Tuning a minibinder against a MazG-like domain

The target, an NTP pyrophosphohydrolase MazG-like domain-containing protein from Alphaproteobacteria: MTTAHDPVADFLDAHGLNCRIEERLLDISSELGEVSKEALKSSGYGNRPTVVSDDMAEEIADLLFSVHALAVEAGHSPADLLEKAIRKYERRMADKGDAGSGR

The starting binder, 77 residues long: GLPLFILFKMLREAKTKEAKVKVYRQIIGGMKKAVQNHKDGIKYTSSKEARKVYKAEVKGLKKAIKEYKRLLAEVMS

A model of the two together, with the target as the first chain:
Amino acid sequence: MTTAHDPVADFLDAHGLNCRIEERLLDISSELGEVSKEALKSSGYGNRPTVVSDDMAEEIADLLFSVHALAVEAGHSPADLLEKAIRKYERRMADKGDAGSGR
Amino acid sequence: GLPLFILFKMLREAKTKEAKVKVYRQIIGGMKKAVQNHKDGIKYTSSKEARKVYKAEVKGLKKAIKEYKRLLAEVMS
């Protein structure tokens, strides 16, 4: 049995910040909205190419934290889930050009 | 405004009616801000696929706002 020594899990436990899955999903949606806002701002709302500003990078960090927290709260290792996803995409590309986007 | 996950903790810890009402309003406000951000995504994105995601997010958030307004009304009654 593997014990998770994940810094996000430790942070959530130390501060009592674990959420129910439904609550975490609302938080993730909020953070995705912030990333989208910064992307739109960087392009002048469609008038130029989107760039990754410092503000957008900050919101990406918040989104990354929130998805990481979801995995922990669901009882999964985020590293194991990421490795599993990468292996899935590699297999699909080896089968000629489908990254398995989940669309 | 504070991230929703912090507000959810604050709601769990709120001991008085007044404190609960304040935190519920903050949660609803944060969700409304998220709705507006996704609506701006709908308006300005050139991607049909991104627009579908934004629409789904707006739908889910609006349902959550309705539920949290119901809970707020219960606390205020």
């Amino acid at each position: 049995m593997t014990t998770a020594h994940d810094p996000v899990a430790d942070f959530l436990d130390a501060h009592g910040l674990n959420c129910r899955i439904e609550e975490r999903l609302l938080d993730i949606s909020s953070e995705l909205g912030e990333v989208s806002k910064e992307a739109l701002k960087s392009s002048g709302y469609g008038n130029r190419p989107t760039v990754v500003s410092d503000d957008m990078a900050e919101e990406i960090a918040d989104l990354l934290f929130s998805v990481h927290a979801l995995a922990v709260e669901a009882g999964h290792s985020p590293a194991d889930l990421l490795e599993k996803a990468i292996r899935k995409y590699e297999r699909r590309m080896a089968d000629k050009g489908d990254a398995g986007s989940g669309r | 405004g504070l991230p929703l996950f912090i507000l959810f903790k604050m709601l769990r810890e709120a001991k008085t009616k007044e404190a609960k009402v304040k935190v519920y309003r903050q949660i609803i406000g944060g969700m409304k801000k998220a709705v507006q951000n996704h609506k701006d995504g709908i308006k300005y994105t050139s991607s049909k696929e991104a627009r579908k995601v934004y629409k789904a997010e707006v739908k889910g958030l609006k349902k959550a706002i309705k539920e949290y307004k119901r809970l707020l009304a219960e606390v205020m009654s």

The site centred on the target helix spanning E23 to L40 and the nearby loop from G16 to C19. The binder's first helix covered the loop and target E23 to S30, while its second and third helices met the stretch from target L26 onward. All structures and binding effects here came from prediction, not laboratory measurement. Each variant was made from, and compared with, the best design so far, called the incumbent.

1. P3H/K33R left predicted binding essentially unchanged. In a binder loop, P3 had only grazed target D27 and E31, whereas histidine hydrogen-bonded to E31. On the second helix, R33 kept neither the lysine's salt bridge to target E34 nor its unfavorable closeness to target K37. Binder L4 also lost its backbone hydrogen bond to target D27. Gains and losses may have cancelled, and the starting design stayed.

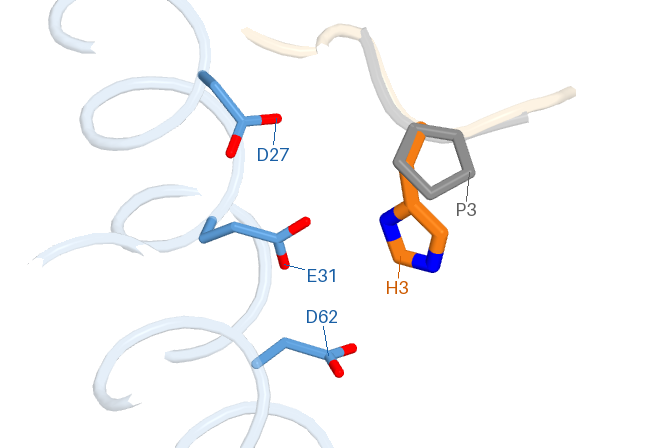
P3H near target D27, E31 and D62, with the old side chain gray, the new one orange and target residues blue. Throughout, dashed lines are the polar contacts of just the one model drawn; only those that persist from model to model count as bonds in the text.

2. With F5L/K9N/N37G, computed binding went down sharply. Binder F5 had rested against target L17, R24, D27 and F65, while K9 had hydrogen-bonded to the target H15 backbone. On the second helix, N37 had bonded to target E34. The variant could not be placed reliably, so no single cause stood out, though all three changes shortened or removed an interface side chain. It was dropped.

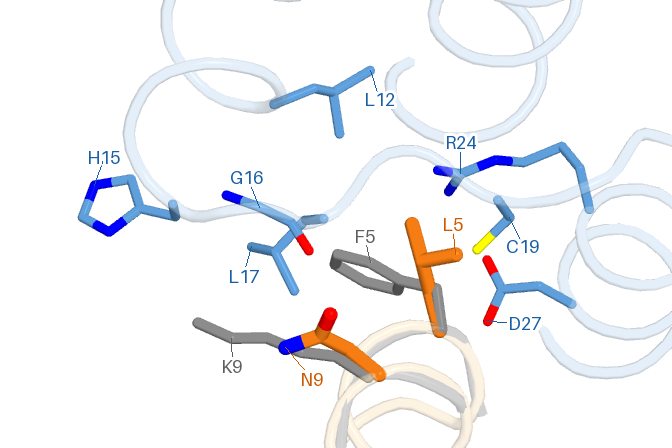
F5L/K9N laid onto the earlier design's pose, with target L12, H15, G16, L17, C19, R24 and D27.

3. K33R/E57Q came out about level in the prediction. R33 again had no lasting partner. On the third helix, glutamine preserved E57's hydrogen bond to target S29 and also touched target L32, suggesting that serine's hydroxyl did not need a charged partner. The incumbent remained.

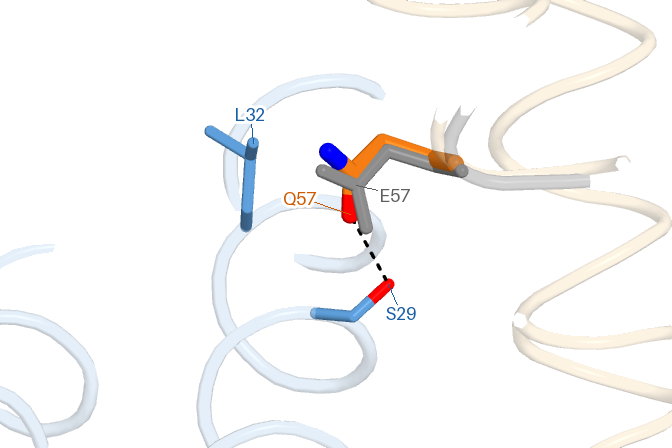
E57Q beside target S29 and L32.

4. A34S/E57R was expected to be a weaker binder and was set aside. Serine sat against target S30, as the second helix's A34 had. Arginine touched target L32 but gave up the hydrogen bond to target S29, the likelier source of the decline.

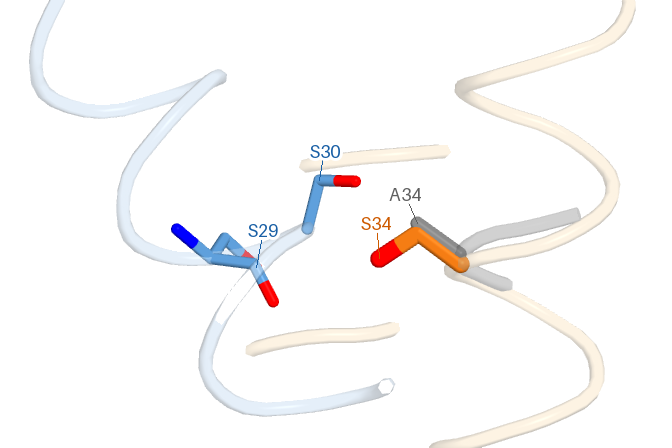
A34S beside target S29 and S30.

5. Predicted binding improved with P3H/K33R/H38Y. The first two changes had been neutral together in variant 1, which pointed to H38Y. On the second helix, H38 had hydrogen-bonded to the target S29 backbone and touched target L32 and G33. Tyrosine kept those contacts, lay against S29 and added a bond to the G33 backbone. Glycine leaves a helix's backbone exposed, which probably suited a longer ring tipped with a hydroxyl. All three changes were carried forward.

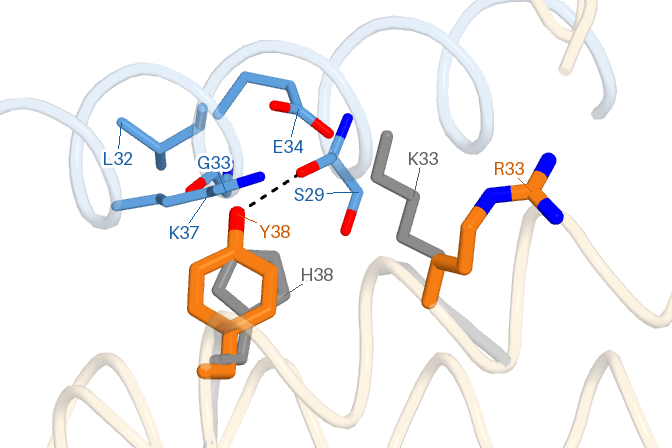
H38Y/K33R with target S29, L32, G33, E34 and K37.

6. F8L/Y54L fell far behind in the prediction and was discarded. The first helix's F8 had covered target C19, E23 and L26, and the third helix's Y54 had hydrogen-bonded to target S36. No dependable binding arrangement emerged. Leucine offers neither a broad ring nor a hydroxyl, so either loss could have mattered.

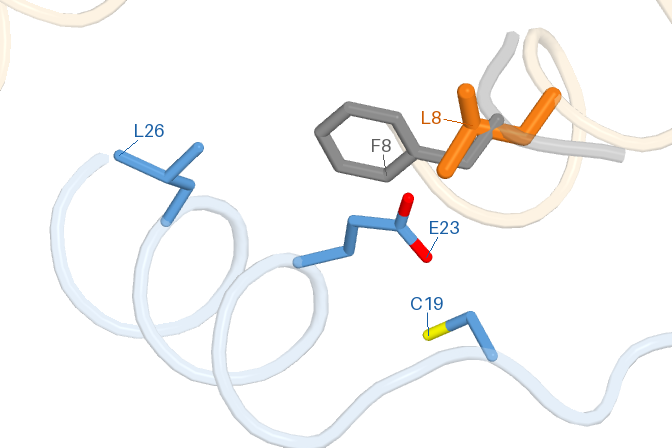
F8L near target C19, E23 and L26.

7. A34T raised computed binding and became the incumbent. Like alanine, threonine rested on target S30. Elsewhere, binder L4 recovered its backbone bond to target D27, and F5 regained a contact with target R24. The branched side chain may have fitted more snugly, though its own contacts did not explain the gain.

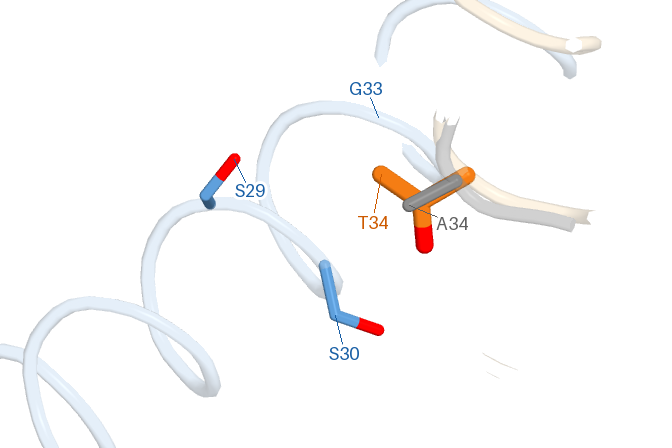
A34T with target S29, S30 and G33.

8. For F8Y/Y54F, predicted binding was greatly reduced. Y8 gained a hydrogen bond to the target E23 backbone but left target L26. F54 touched target S36 but had no hydroxyl to bond with it. Binder L4 and F5 both lost their backbone bonds to target D27. Keeping both positions aromatic was not enough, perhaps because the hydroxyl's location mattered. The incumbent stood.

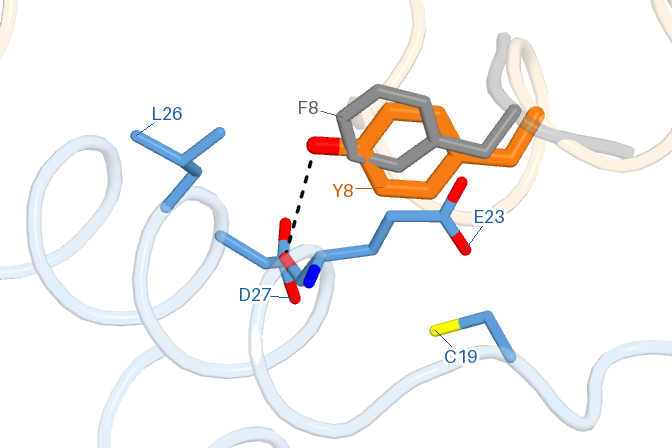
F8Y with target C19, E23, L26 and D27.

9. L4M/I6V/Y44L was expected to be a much weaker binder and was not kept. On the first helix, L4 had touched target L26, D27 and S30, but methionine retained only D27, without the backbone bond. Binder A64 also lost touch with target L26. V6 still brushed target L17, and L44 still met target Y45, so poorer coverage of L26 was the most plausible explanation.

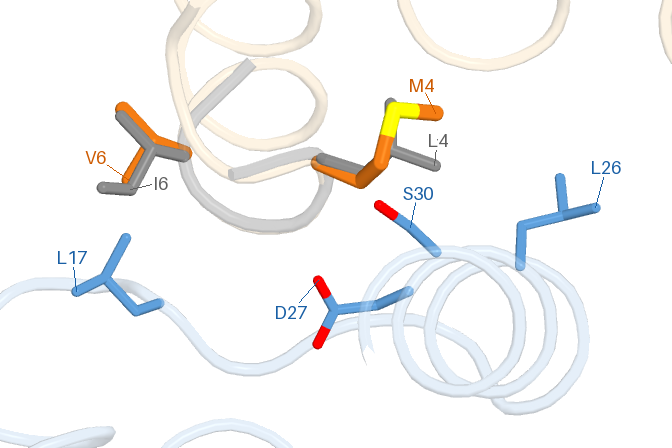
L4M/I6V near target L17, L26, D27 and S30.

10. M31L/V53F came out ahead in the prediction, and both changes were kept. On the second helix, leucine made lighter contact with target L26 than methionine had. On the third, V53 had lacked a steady partner, while phenylalanine reached target L32. That new hydrophobic contact may have driven the gain, although neither change was tested alone. L4's backbone bond to target D27 and F5's contact with target R24 disappeared again.

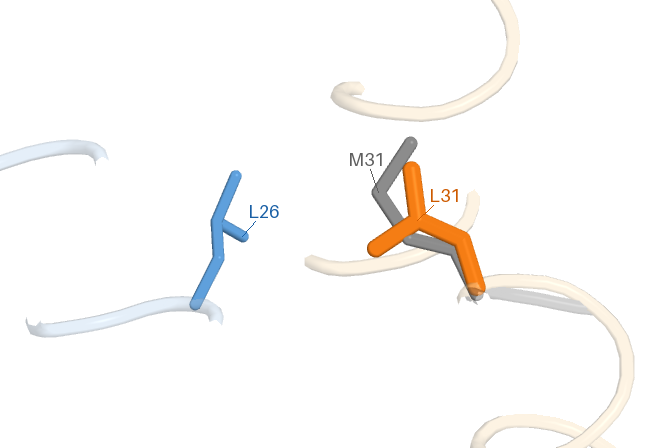
M31L beside target L26.

11. E57Q alone made no real difference to computed binding. Glutamine held the same hydrogen bond to target S29, again suggesting that the charge was dispensable. The incumbent kept E57.

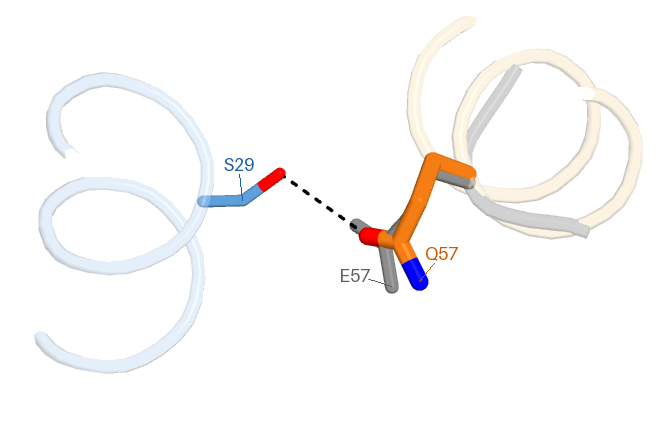
E57Q beside target S29.

12. Computed binding went down with R33E/N37T, which was dropped. In this incumbent, R33 formed a salt bridge with target E34, which a negative glutamate could not replace. Threonine stayed against target G33 and K37 but lost asparagine's bond to E34. Binder T34 gained a bond to target S30, while Y54 lost its bond to target S36. Leaving the acidic E34 without these partners probably contributed.

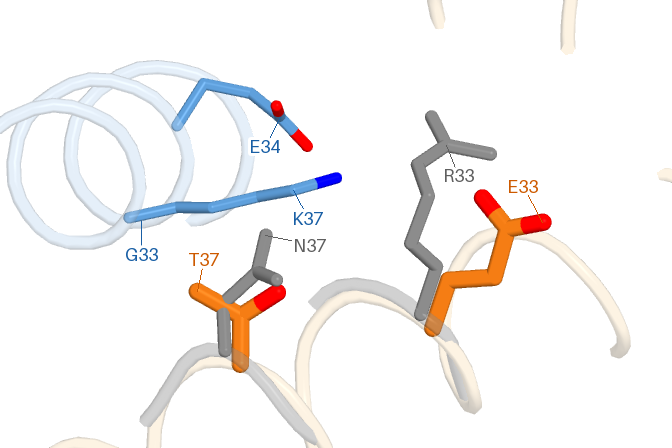
N37T/R33E with target G33, E34 and K37.

13. R12N/R33H/E57A reduced predicted binding steeply. The first helix's R12 had bonded to the backbone of target G16 and N18 and formed a salt bridge with target E23. The shorter asparagine held none of these. H33 made only a hydrogen bond to target E34, and A57 lost target S29. Losing the arginine's network looked costly, but its share could not be separated. The incumbent stayed.

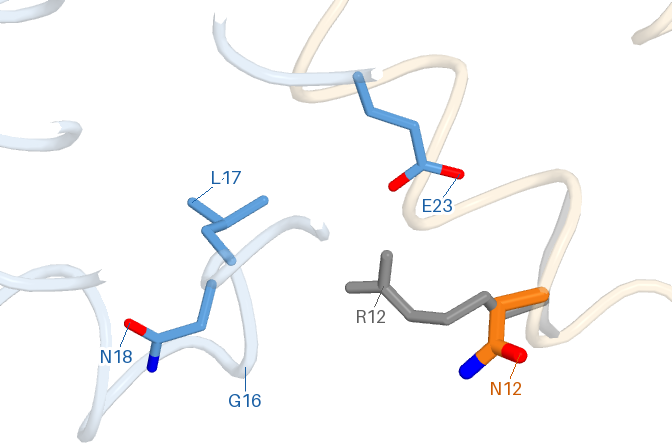
R12N near target G16, L17, N18 and E23.

14. L31V/N37D/A64G came out behind in the prediction and was rejected. V31 made firmer contact with target L26, but glycine removed the third helix's contact with that residue and may have loosened the helix. At binder position 37, aspartate replaced a hydrogen bond to target E34 with a probable repulsion between negative charges.

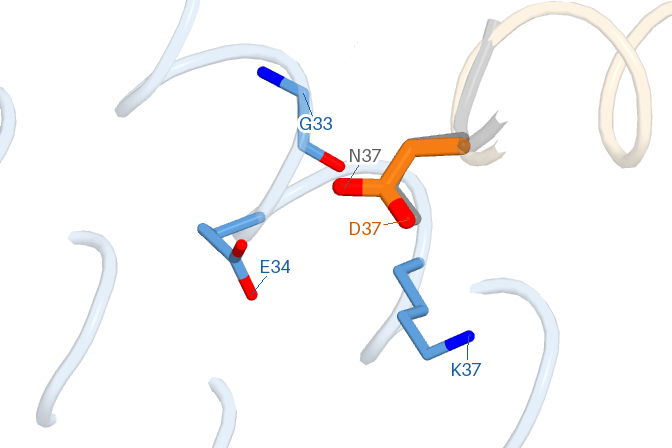
N37D with target G33, E34 and K37.

15. F53Y/E57R was expected to be a weaker binder, so the incumbent held. Tyrosine lost phenylalanine's contact with target L32, perhaps because a hydroxyl suited that greasy spot poorly. Arginine, as in variant 4, failed to bond to target S29. New bonds from binder T34 to target S30 and N37 to the target G33 backbone apparently did not compensate, and Y38 lost its own bond to G33.

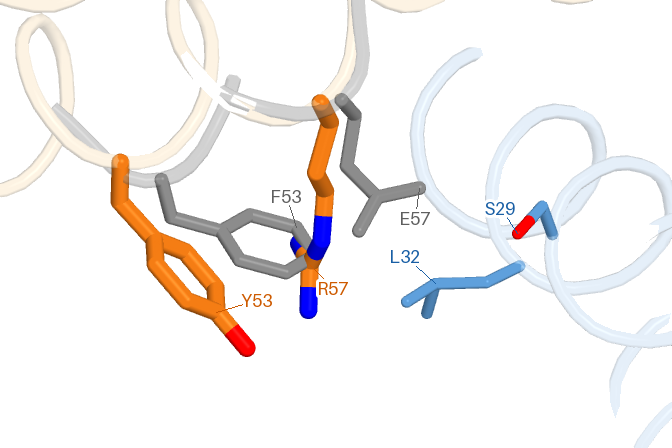
E57R/F53Y near target S29 and L32.

16. Predicted binding was about the same with S46K, which was not adopted. This binder loop position had no steady target contact, and lysine merely skimmed target G46, consistent with a place at the interface's edge.

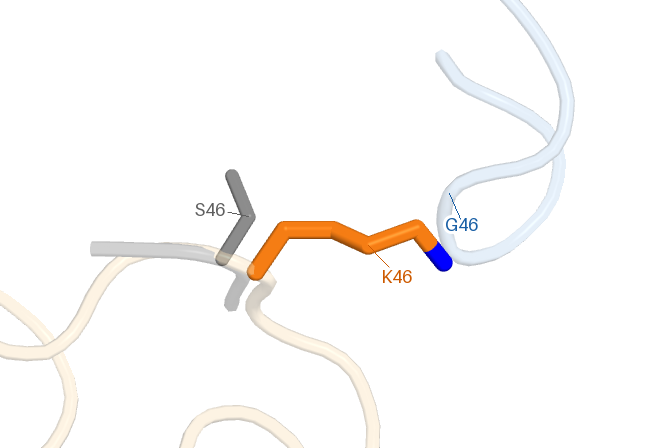
S46K near target G46.

The best design overall was variant 10, carrying P3H/M31L/K33R/A34T/H38Y/V53F. It came out far ahead of the start in the prediction, with a confidently modelled interface.

Its sequence: GLHLFILFKMLREAKTKEAKVKVYRQIIGGLKRTVQNYKDGIKYTSSKEARKFYKAEVKGLKKAIKEYKRLLAEVMS

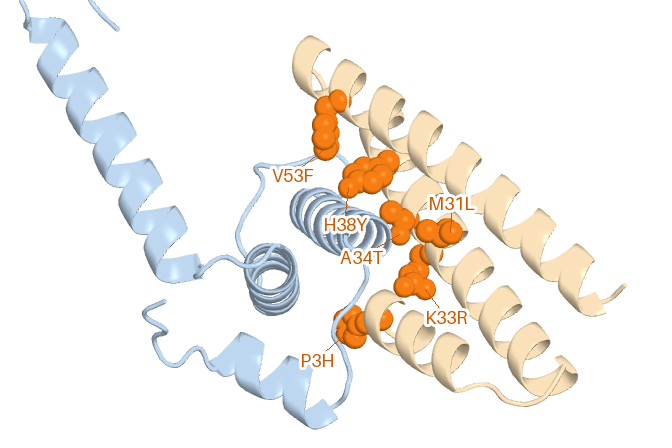
The final complex, with the target pale blue, the binder pale orange and side chains that differ from the start as orange spheres.

The predictions favored a hydrophobic face on the binder's first helix, with L4 and F8 over target L26, assisted by the third helix's A64, and F5 against target L17 and F65. Long, positive side chains at binder positions 9 and 12 reached the backbone of target H15, G16 and N18, with R12 also pairing with target E23. Along the target helix, they favored binder Y38 at the backbone of S29 and G33, a compact T34 against S30, and F53 against L32. The favored polar partners were binder Y54 for target S36, glutamate or glutamine at 57 for target S29, and a hydrogen-bond donor such as N37 for target E34.

The predictions disfavored variants that shortened the first helix's anchors, uncovered target L26, placed acids near target E34, added hydroxyls at binder positions 8 or 53, removed the one at 54, or put arginine at 57. Those changes all came in combinations, so each warning remains an inference.